The target was the DUF3168 domain-containing protein from Aneurinibacillus aneurinilyticus.

Target sequence: MAYTSYIKKTKQRLLVVPAPPTEKNPISTIGVCTYFSGNPTNETFELTITLSEIVVSALGVKEEDAKKQIRDFIQSEYTWNMEAYKNLTFAKSLNRDKGVLQFGIITDVEESEEQ

Starting antibody Fv, numbered sequentially along each chain: VH: QVQLVQSGAEVKKPGSSVKVSCKASGYTFNVYMDNWVRQAPGQGLEWMGWIIEMFDLTYYNPKFKGRVTITADKSTSTAYMELSSLRSEDTAVYYCARMDLLRHKSYWGQGTTVTVSS VL: DIVMTQSPDSLAVSLGERATINCRSSQSIQESRGNKRLEWYQQKPGQPPKLLIYKVSNRASGVPDRFSGSGSGTDFTLTISSLQAEDVAVYYCFHYYNDEVTFGGGTKVEIK

Predicted structure:
Amino acid sequence: MAYTSYIKKTKQRLLVVPAPPTEKNPISTIGVCTYFSGNPTNETFELTITLSEIVVSALGVKEEDAKKQIRDFIQSEYTWNMEAYKNLTFAKSLNRDKGVLQFGIITDVEESEEQ
Amino acid sequence: QVQLVQSGAEVKKPGSSVKVSCKASGYTFNVYMDNWVRQAPGQGLEWMGWIIEMFDLTYYNPKFKGRVTITADKSTSTAYMELSSLRSEDTAVYYCARMDLLRHKSYWGQGTTVTVSS
Amino acid sequence: DIVMTQSPDSLAVSLGERATINCRSSQSIQESRGNKRLEWYQQKPGQPPKLLIYKVSNRASGVPDRFSGSGSGTDFTLTISSLQAEDVAVYYCFHYYNDEVTFGGGTKVEIK
């Protein structure tokens, strides 16, 4: 079961995907989506970075280097990417055709053998 | 254990379309990239496109000139690849391949043989 | 666009001998922050491909120690240190990054 929330003022969506009961971490994925028309703007990136930093801080990741890494990762020229941060994986996608910039936090989730 | 099960073999006439399904089981809560790859008889592997379902992000090999459409249905854990305007050179085995980017694992379906003949 | 060129197209090696397969990219495969998106796949007749090596040099789960990968920039190598009968297959390099996704042409490995 996934939980989603939409913020009309900023045109953002927050997605929370629970981990299977067999995992240490209760959350598998958290996603931040920022929607835009035409080309993404500086505001598109700043809104994404701001909400992403709030989410990562709420997960207990408070280090200054995490904020810089999140900003650089979201602002990079890659249309999609993934990179490690400690026991987390950060993910980014920029879909210009659908007008959405996404940032995701993926916890280390073990492969299930039919569980 | 992750399993990918594909739809059965198809025989098609030139100009028609084929839609191959790929149902995943045993795996539900990761970011993964679902690839579609084909292999003509006696030939190498040819990448057709991918979908990252979490991001609703797709990319297609330009070689196919818009003849390929890749979609996914989260509720059934099934991905689809549709190839239109079929030609005889589209005769191949079509594979779905799920790449688990966190665990560095690749899971492949059994392949679907598509034969295009007059 | 990146083109992956494998050499040789086919290779005959005696049992127990070393097999070396090369993959060259048309552009440098530069990875930021340690992410190298170059993999090796093994395909036996009548079977789908199987992942052998990820991130240039890491063996996938269950892959024997005789398989190793190396390389950087434009030149990458898969090595089978002591060829076994079950290693007869076609081997493919694979690169993916953003919207650049491609297989090499394959290298058929046979027993001499």
């Amino acid at each position: 079961m996934a939980y989603t929330s939409y913020i009309k003022k900023t045109k953002q969506r927050l997605l929370v995907v629970p981990a299977p009961p067999t995992e240490k971490n209760p959350i598998s994925t958290i996603g931040v989506c920022t929607y835009f028309s035409g080309n993404p703007t500086n505001e598109t990136f700043e809104l994404t970075i701001t909400l992403s930093e709030i989410v990562v801080s709420a997960l207990g990741v408070k280090e200054e280097d995490a904020k810089k890494q999140i900003r650089d990762f979201i602002q990079s020229e890659y249309t999609w990417n993934m990179e490690a941060y400690k026991n987390l994986t950060f993910a980014k996608s920029l879909n210009r055709d659908k007008g959405v910039l996404q940032f995701g936090i993926i916890t280390d989730v073990e492969e299930s053998e039919e569980q | 254990q992750v399993q990918l099960v594909q739809s059965g073999a198809e025989v098609k006439k030139p100009g028609s379309s084929v839609k191959v399904s790929c149902k995943a089981s045993g795996y539900t809560f990761n970011v993964y990239m679902d690839n579609w790859v084909r292999q003509a008889p006696g030939q190498g592997l040819e990448w057709m496109g991918w979908i990252i379902e979490m991001f609703d992000l797709t990319y297609y090999n330009p070689k196919f000139k818009g003849r390929v459409t890749i979609t996914a249905d989260k509720s059934t854990s099934t991905a689809y690849m549709e190839l239109s305007s079929l030609r005889s050179e589209d005769t191949a085995v079509y594979y779905c391949a799920r790449m688990d980017l966190l665990r560095h694992k690749s899971y492949w379906g059994q392949g679907t043989t598509v034969t295009v003949s007059s | 666009d990146i083109v992956m060129t494998q050499s040789p197209d086919s290779l005959a090696v005696s049992l127990g001998e070393r097999a070396t397969i090369n993959c060259r990219s048309s552009q440098s495969i530069q990875e930021s922050r340690g992410n190298k998106r170059l993999e090796w796949y093994q395909q036996k007749p009548g079977q789908p491909p199987k992942l052998l090596i990820y991130k240039v040099s890491n063996r996938a789960s269950g892959v024997p120690d005789r398989f190793s990968g190396s390389g950087s920039g434009t030149d990458f190598t898969l090595t089978i240190s002591s060829l076994q009968a079950e290693d007869v297959a076609v081997y493919y390099c694979f690169h993916y990054y953003n919207d650049e996704v491609t297989f090499g042409g394959g290298t058929k490995v046979e027993i001499k």

All structures and outcomes here were computed, and none was measured in an experiment.

## Variant 1: heavy-chain CDR-H1

Heavy-chain F29V performed about level with the starting design in silico and was not kept. Neither the phenylalanine nor the smaller valine held a steady contact with the target, which probably explains why the size of this side chain mattered little in this pose.

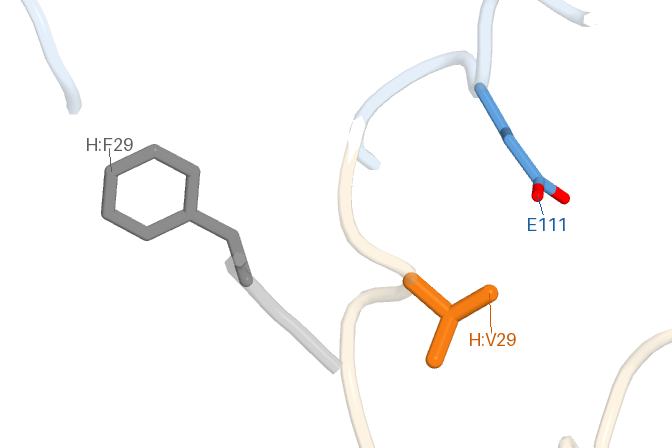
Heavy-chain F29V near target E111, with the old side chain overlaid in gray, the new one in orange and the target in blue. Here and below, any dashes link polar atoms that lie close in one sampled model; the discussion ignores those that don't recur across predictions.

## Variant 2: CDR-H1, H2, L1 and L3

Heavy-chain V31Y/M54F with light-chain S32R/N98D outperformed the start in silico and became the running best. The pose shifted. Heavy-chain Y31 covered target M82 and I106, as valine had, while F54 left target T29 to graze A91 and I106. Aromatic rings plausibly suited this nonpolar patch.

Light-chain D98 traded contacts with target Y78 and W80 for packing and a hydrogen bond with T79. Light-chain R32 had no steady partner. No single edit could be credited from this comparison.

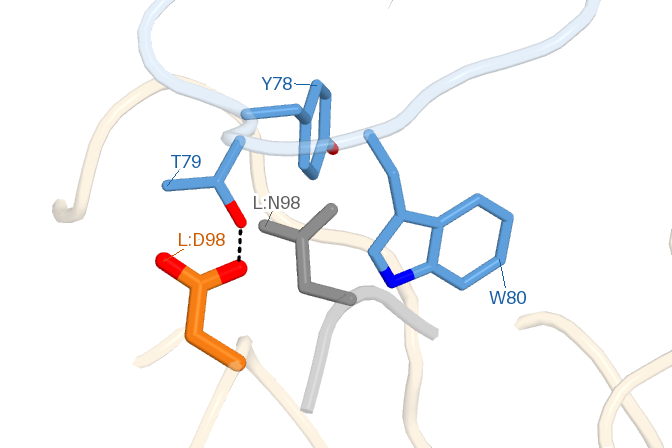
Light-chain N98D beside target Y78, T79 and W80.

## Variant 3: light-chain CDR-L3

Light-chain D99T outperformed the running best in silico and was carried forward. The aspartate had made no lasting contact, whereas threonine packed against target T79, as heavy-chain Y59 now did too. A small, neutral side chain with a methyl group probably fitted there better than a second carboxylate next to light-chain D98.

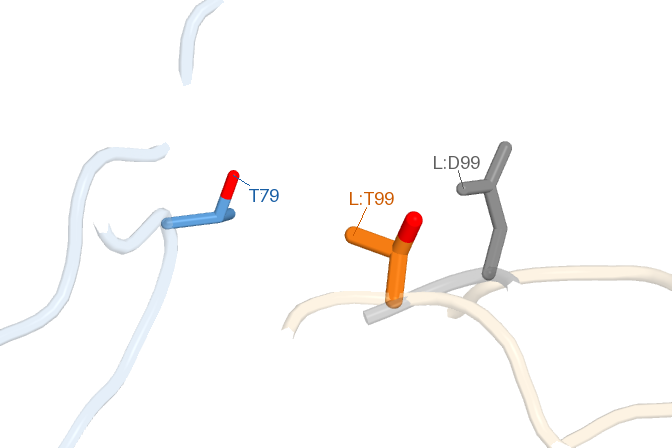
Light-chain D99T, old and new overlaid, beside target T79.

## Variant 4: light-chain CDR-L1

With light-chain N35D, the design outperformed its parent in silico and became the running best. Asparagine had hydrogen-bonded to target N81. Aspartate instead packed against target Y78 and hydrogen-bonded to it, and nearby light-chain E31 gained a hydrogen bond to target S76. A carboxylate is a good acceptor, and it may have settled the loop along this stretch, even though E31 came close to the like-charged target E77.

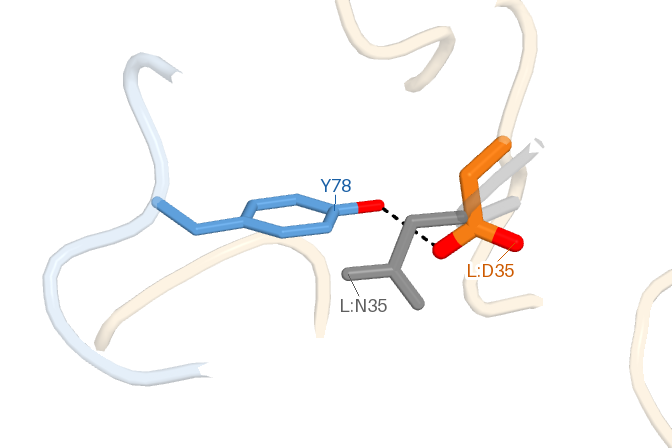
Light-chain N35D, old and new overlaid, beside target Y78.

## Variant 5: CDR-H1, H3 and L3

Heavy-chain F29Q/K105Q/Y107W with light-chain D98N underperformed the running best by a wide margin in silico. Heavy-chain F29, which by now rested on target V109, gave way to a glutamine that only brushed it. Heavy-chain Q105 lost the salt bridge to target E114, and W107 found no partner. Light-chain N98 kept its bonds to the target backbone but lost the one to the T79 side chain. The pose moved, and the cost could not be divided among the edits.

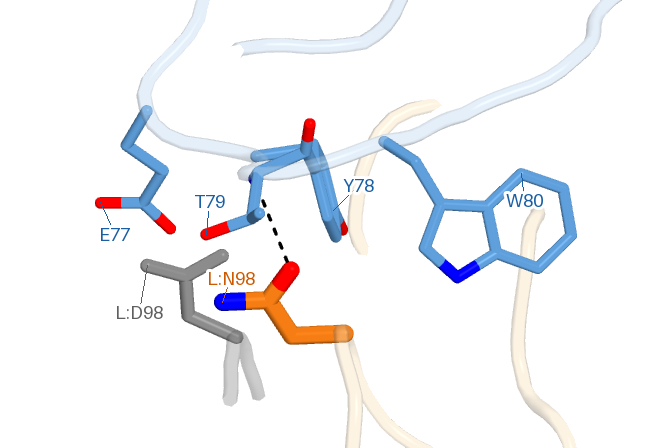
Light-chain D98N with target E77, Y78, T79 and W80.

## Variant 6: light-chain CDR-L1

Light-chain R37W underperformed in silico and was discarded. Arginine had lain against target Y78 and W80 while hydrogen-bonding to N81 and the W80 backbone. Tryptophan held none of these contacts, and the pose shifted. The site seemed to need a long, flexible side chain with several donors, which a rigid ring could not replace.

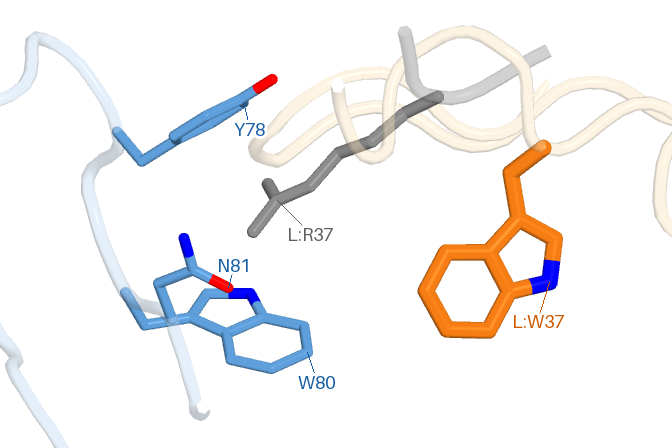
Light-chain R37W near target Y78, W80 and N81.

## Variant 7: light-chain CDR-L3

Light-chain Y96N roughly matched the running best in silico and was not adopted. Tyrosine had packed against target W80, which asparagine only grazed. Several other binder residues surrounded W80, so this ring may have been dispensable.

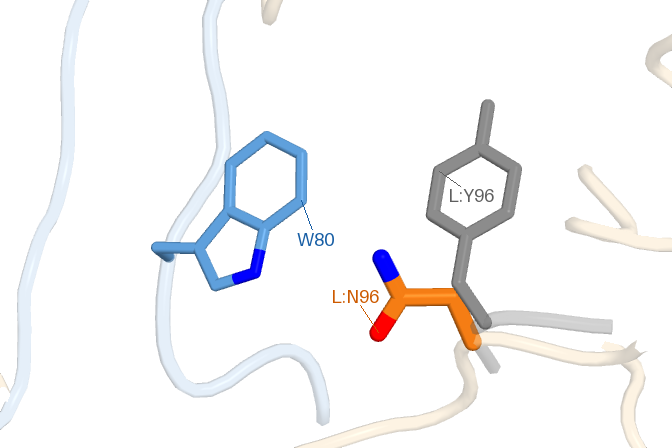
Light-chain Y96N beside target W80.

## Variant 8: light-chain CDR-L1

Reverting with light-chain R32S made no clear difference in silico, so arginine stayed. It had come to lie along target Q75, S76 and E77, with a backbone hydrogen bond to E77. Serine kept that bond and added another to E77, perhaps offsetting the lost packing.

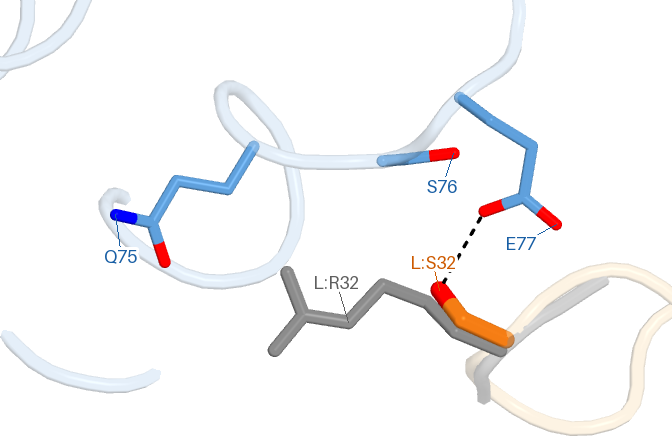
Light-chain R32S with target Q75, S76 and E77.

## Variant 9: heavy-chain CDR-H1

Heavy-chain T28I came out about even in silico, leaving the running best unchanged. Threonine had skimmed target S112, and isoleucine skimmed E110. At this polar edge, a more hydrophobic side chain apparently had little to bury itself against.

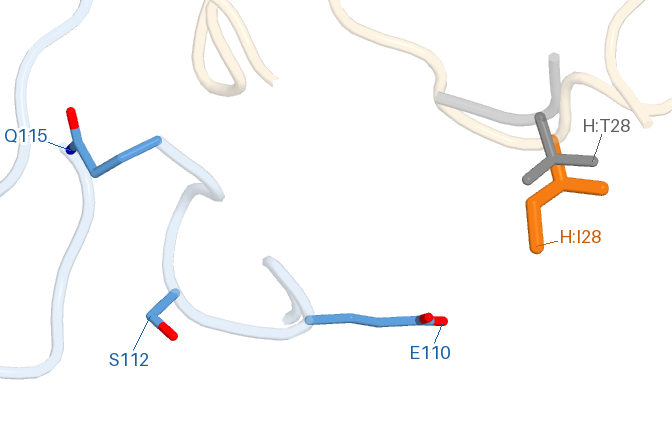
Heavy-chain T28I near target E110, S112 and Q115.

## Variant 10: CDR-H3 and L3

Heavy-chain L102S/R103I/Y107H with light-chain T99I underperformed badly in silico. Heavy-chain L102 had spanned target M82, E83, T89 and V109, but serine reached only T89. Heavy-chain positions 103 and 107 made at most glancing contact before and after, and light-chain I99 still packed on target T79. Losing the leucine's nonpolar bulk was the likeliest cause, although it was not tested alone and the pose also changed.

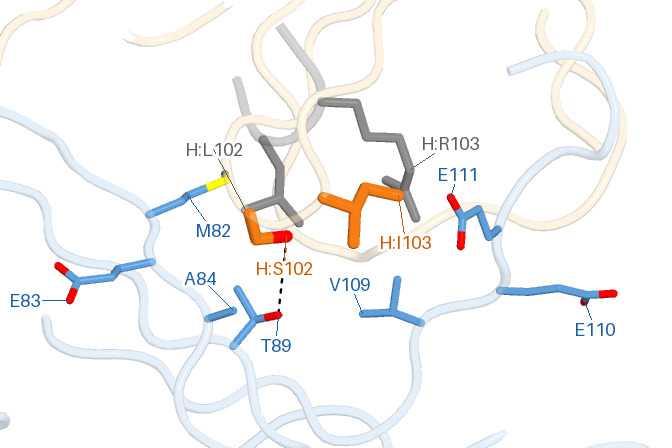
Heavy-chain L102S/R103I with target M82, E83, T89, V109 and E111.

## Variant 11: CDR-H2 and L1

Heavy-chain I52N with light-chain R33S/D35N/R37Y also underperformed by a large margin in silico. Heavy-chain N52 kept little of isoleucine's packing on target W80. Light-chain S33 gave up target D72, F73 and the salt bridge to E83, N35 lost target Y78, and Y37 made none of arginine's hydrogen bonds. The pose shifted, probably because nonpolar packing and polar anchors were removed together.

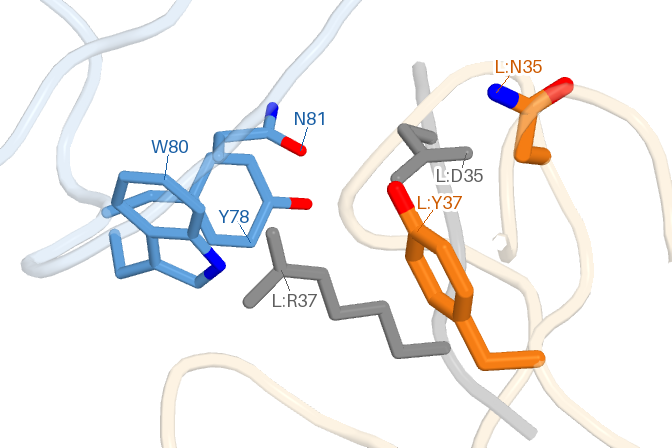
Light-chain D35N/R37Y near target Y78, W80 and N81.

## Variant 12: light-chain CDR-L1

In silico, light-chain D35M underperformed the running best. Methionine still packed against target Y78 but lost the hydrogen bond, and heavy-chain contacts with target E83, I106 and V109 lapsed. Since aspartate had also beaten asparagine, the position appeared to favor a short, charged acceptor over packing alone.

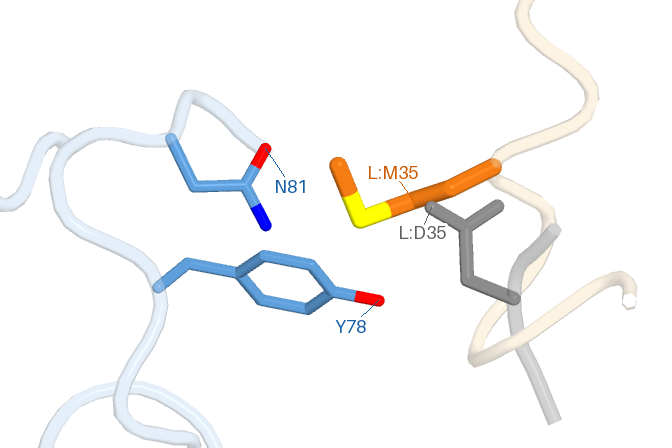
Light-chain D35M with target Y78 and N81.

## Variant 13: heavy-chain CDR-H1

Heavy-chain Y31F underperformed in silico and was dropped. Phenylalanine retained target M82 and I106 and even added W80 and A91. The tyrosine hydroxyl had no steady bond to the target in the running best, so the local contacts did not explain the result. Elsewhere, heavy-chain L102 left target E83 and light-chain E31 lost its bond to target S76.

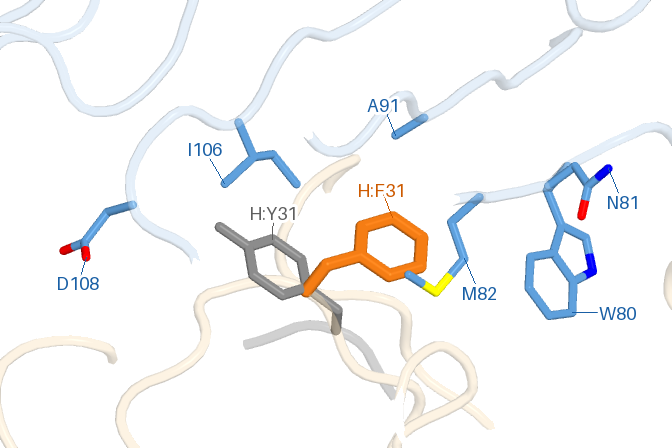
Heavy-chain Y31F among target W80, M82, A91 and I106.

## Variant 14: heavy-chain CDR-H2

The single edit heavy-chain F55T underperformed sharply in silico. Phenylalanine had covered target W80, A91, K92 and S93, whereas threonine touched only S93. The pose shifted, with heavy-chain W50 leaving target W80 and F54 leaving target I106. The large ring probably both filled this strand surface and held its neighbors in register.

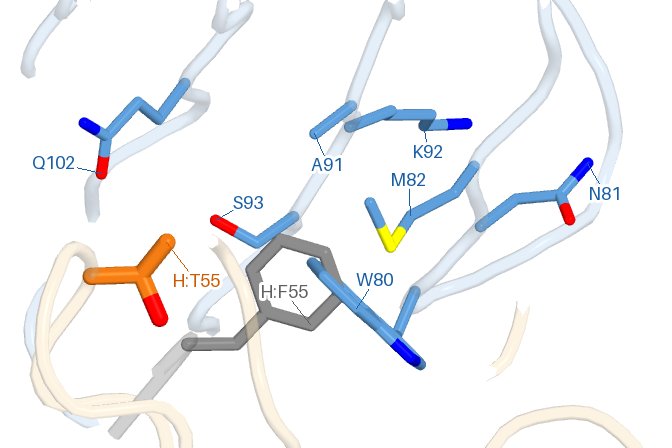
Heavy-chain F55T with target W80, A91, K92 and S93.

## Variant 15: CDR-H1, L1 and L3

Heavy-chain Y31V with light-chain R32S/R33S/V101A heavily underperformed the running best in silico. Heavy-chain V31 still met target M82 and I106, and light-chain position 101 made no contact either way. As the pose shifted, light-chain S32 lost target Q75 to E77, and S33 lost target D72, F73 and E83. R32S had been neutral alone, so suspicion fell on R33S and Y31V, without separating them.

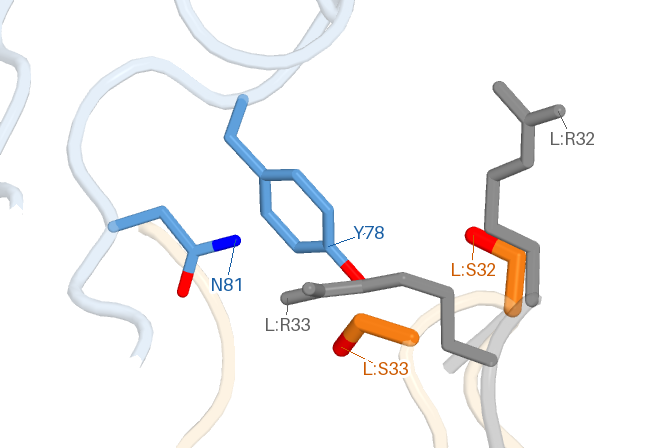
Light-chain R32S/R33S, old and new overlaid, near target Y78 and N81.

## Variant 16: CDR-H1, H2, H3 and L1

Heavy-chain F29I/F54L/L101N with light-chain R33Y underperformed greatly in silico. In a changed pose, heavy-chain I29 only brushed target V109, L54 moved from target M82 and I106 to T29, and N101 lost target W80. Light-chain Y33 made no steady contact and could not replace the salt bridge to target E83. Every variant that removed light-chain R33 fared far worse, but each carried other edits too.

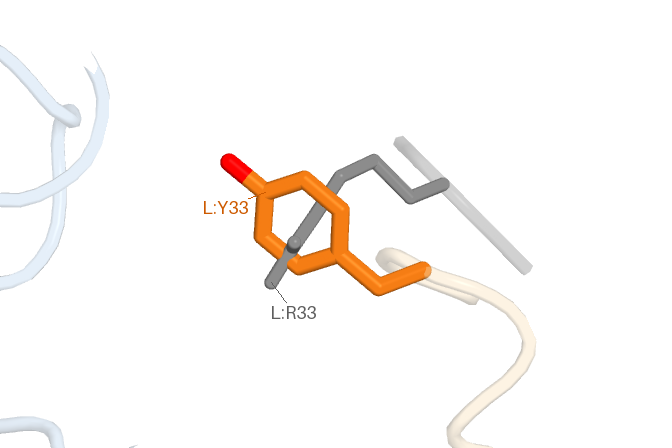
Light-chain R33Y, old and new overlaid, with no target residue close enough to be drawn.

## Variant 17: heavy-chain CDR-H1

Heavy-chain Y31L underperformed in silico and was not kept. Leucine preserved the packing on target M82 and I106 and added T89, so again the contacts offered no clear explanation. Tyrosine's shape and polar tip may have suited the site, but touching more residues was evidently not enough.

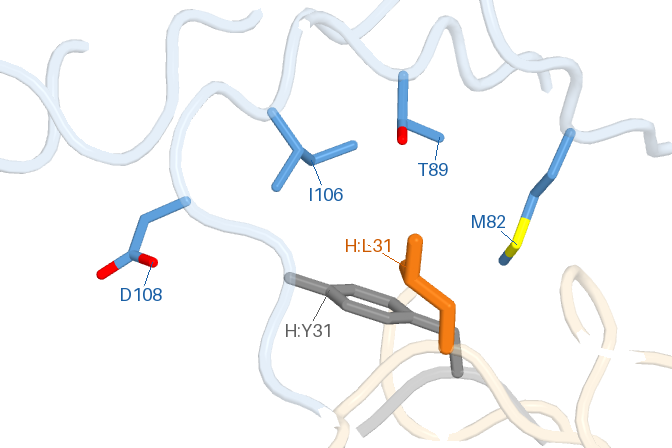
Heavy-chain Y31L with target M82, T89, I106 and D108.

## The final design and what the target wants

Variant 4 was the best overall, carrying heavy-chain V31Y/M54F and light-chain S32R/N35D/N98D/D99T. It far outperformed the start in silico, and its interface was predicted with confidence.

Final sequence: VH: QVQLVQSGAEVKKPGSSVKVSCKASGYTFNYYMDNWVRQAPGQGLEWMGWIIEFFDLTYYNPKFKGRVTITADKSTSTAYMELSSLRSEDTAVYYCARMDLLRHKSYWGQGTTVTVSS VL: DIVMTQSPDSLAVSLGERATINCRSSQSIQERRGDKRLEWYQQKPGQPPKLLIYKVSNRASGVPDRFSGSGSGTDFTLTISSLQAEDVAVYYCFHYYDTEVTFGGGTKVEIK

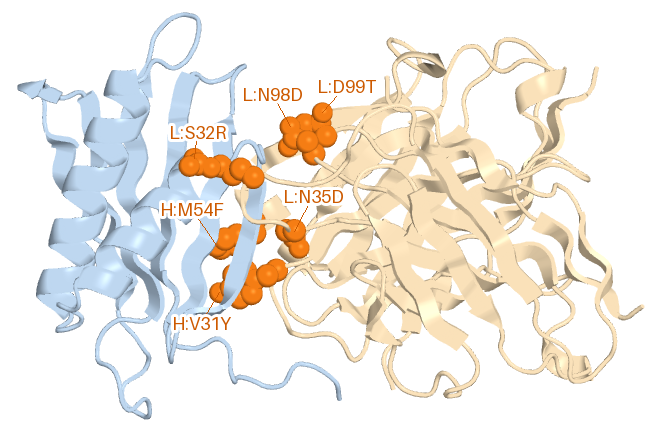
The final complex, with the target in pale blue, the binder in pale orange and side chains that differ from the start as orange spheres.

The predictions favored large nonpolar side chains over the target's strands. Heavy-chain M33, W50, I52, F55 and L101 surrounded target W80, while heavy-chain Y31, F54 and L102 covered target M82, extending to I106 and T89. Single edits most strongly supported the ring at heavy-chain 55, and favored tyrosine over phenylalanine or leucine at 31.

Along target S76 to N81, the predictions favored specific polar partners from the light chain: aspartate at 35 for Y78, arginine at 37 for N81 and the W80 backbone, and a neutral threonine at 99 against T79. Light-chain D98 bonded to target T79 and W80, and salt bridges joined light-chain R33 to target E83, heavy-chain K105 to target E114 and heavy-chain D56 to target K98, though none of these was tested alone.

Heavy-chain 28 and light-chain 32 and 96 tolerated the single edits tried. The changes to avoid, by these predictions, were shrinking the nonpolar core to small polar residues and replacing the light chain's charged hydrogen-bonding residues with hydrophobic bulk.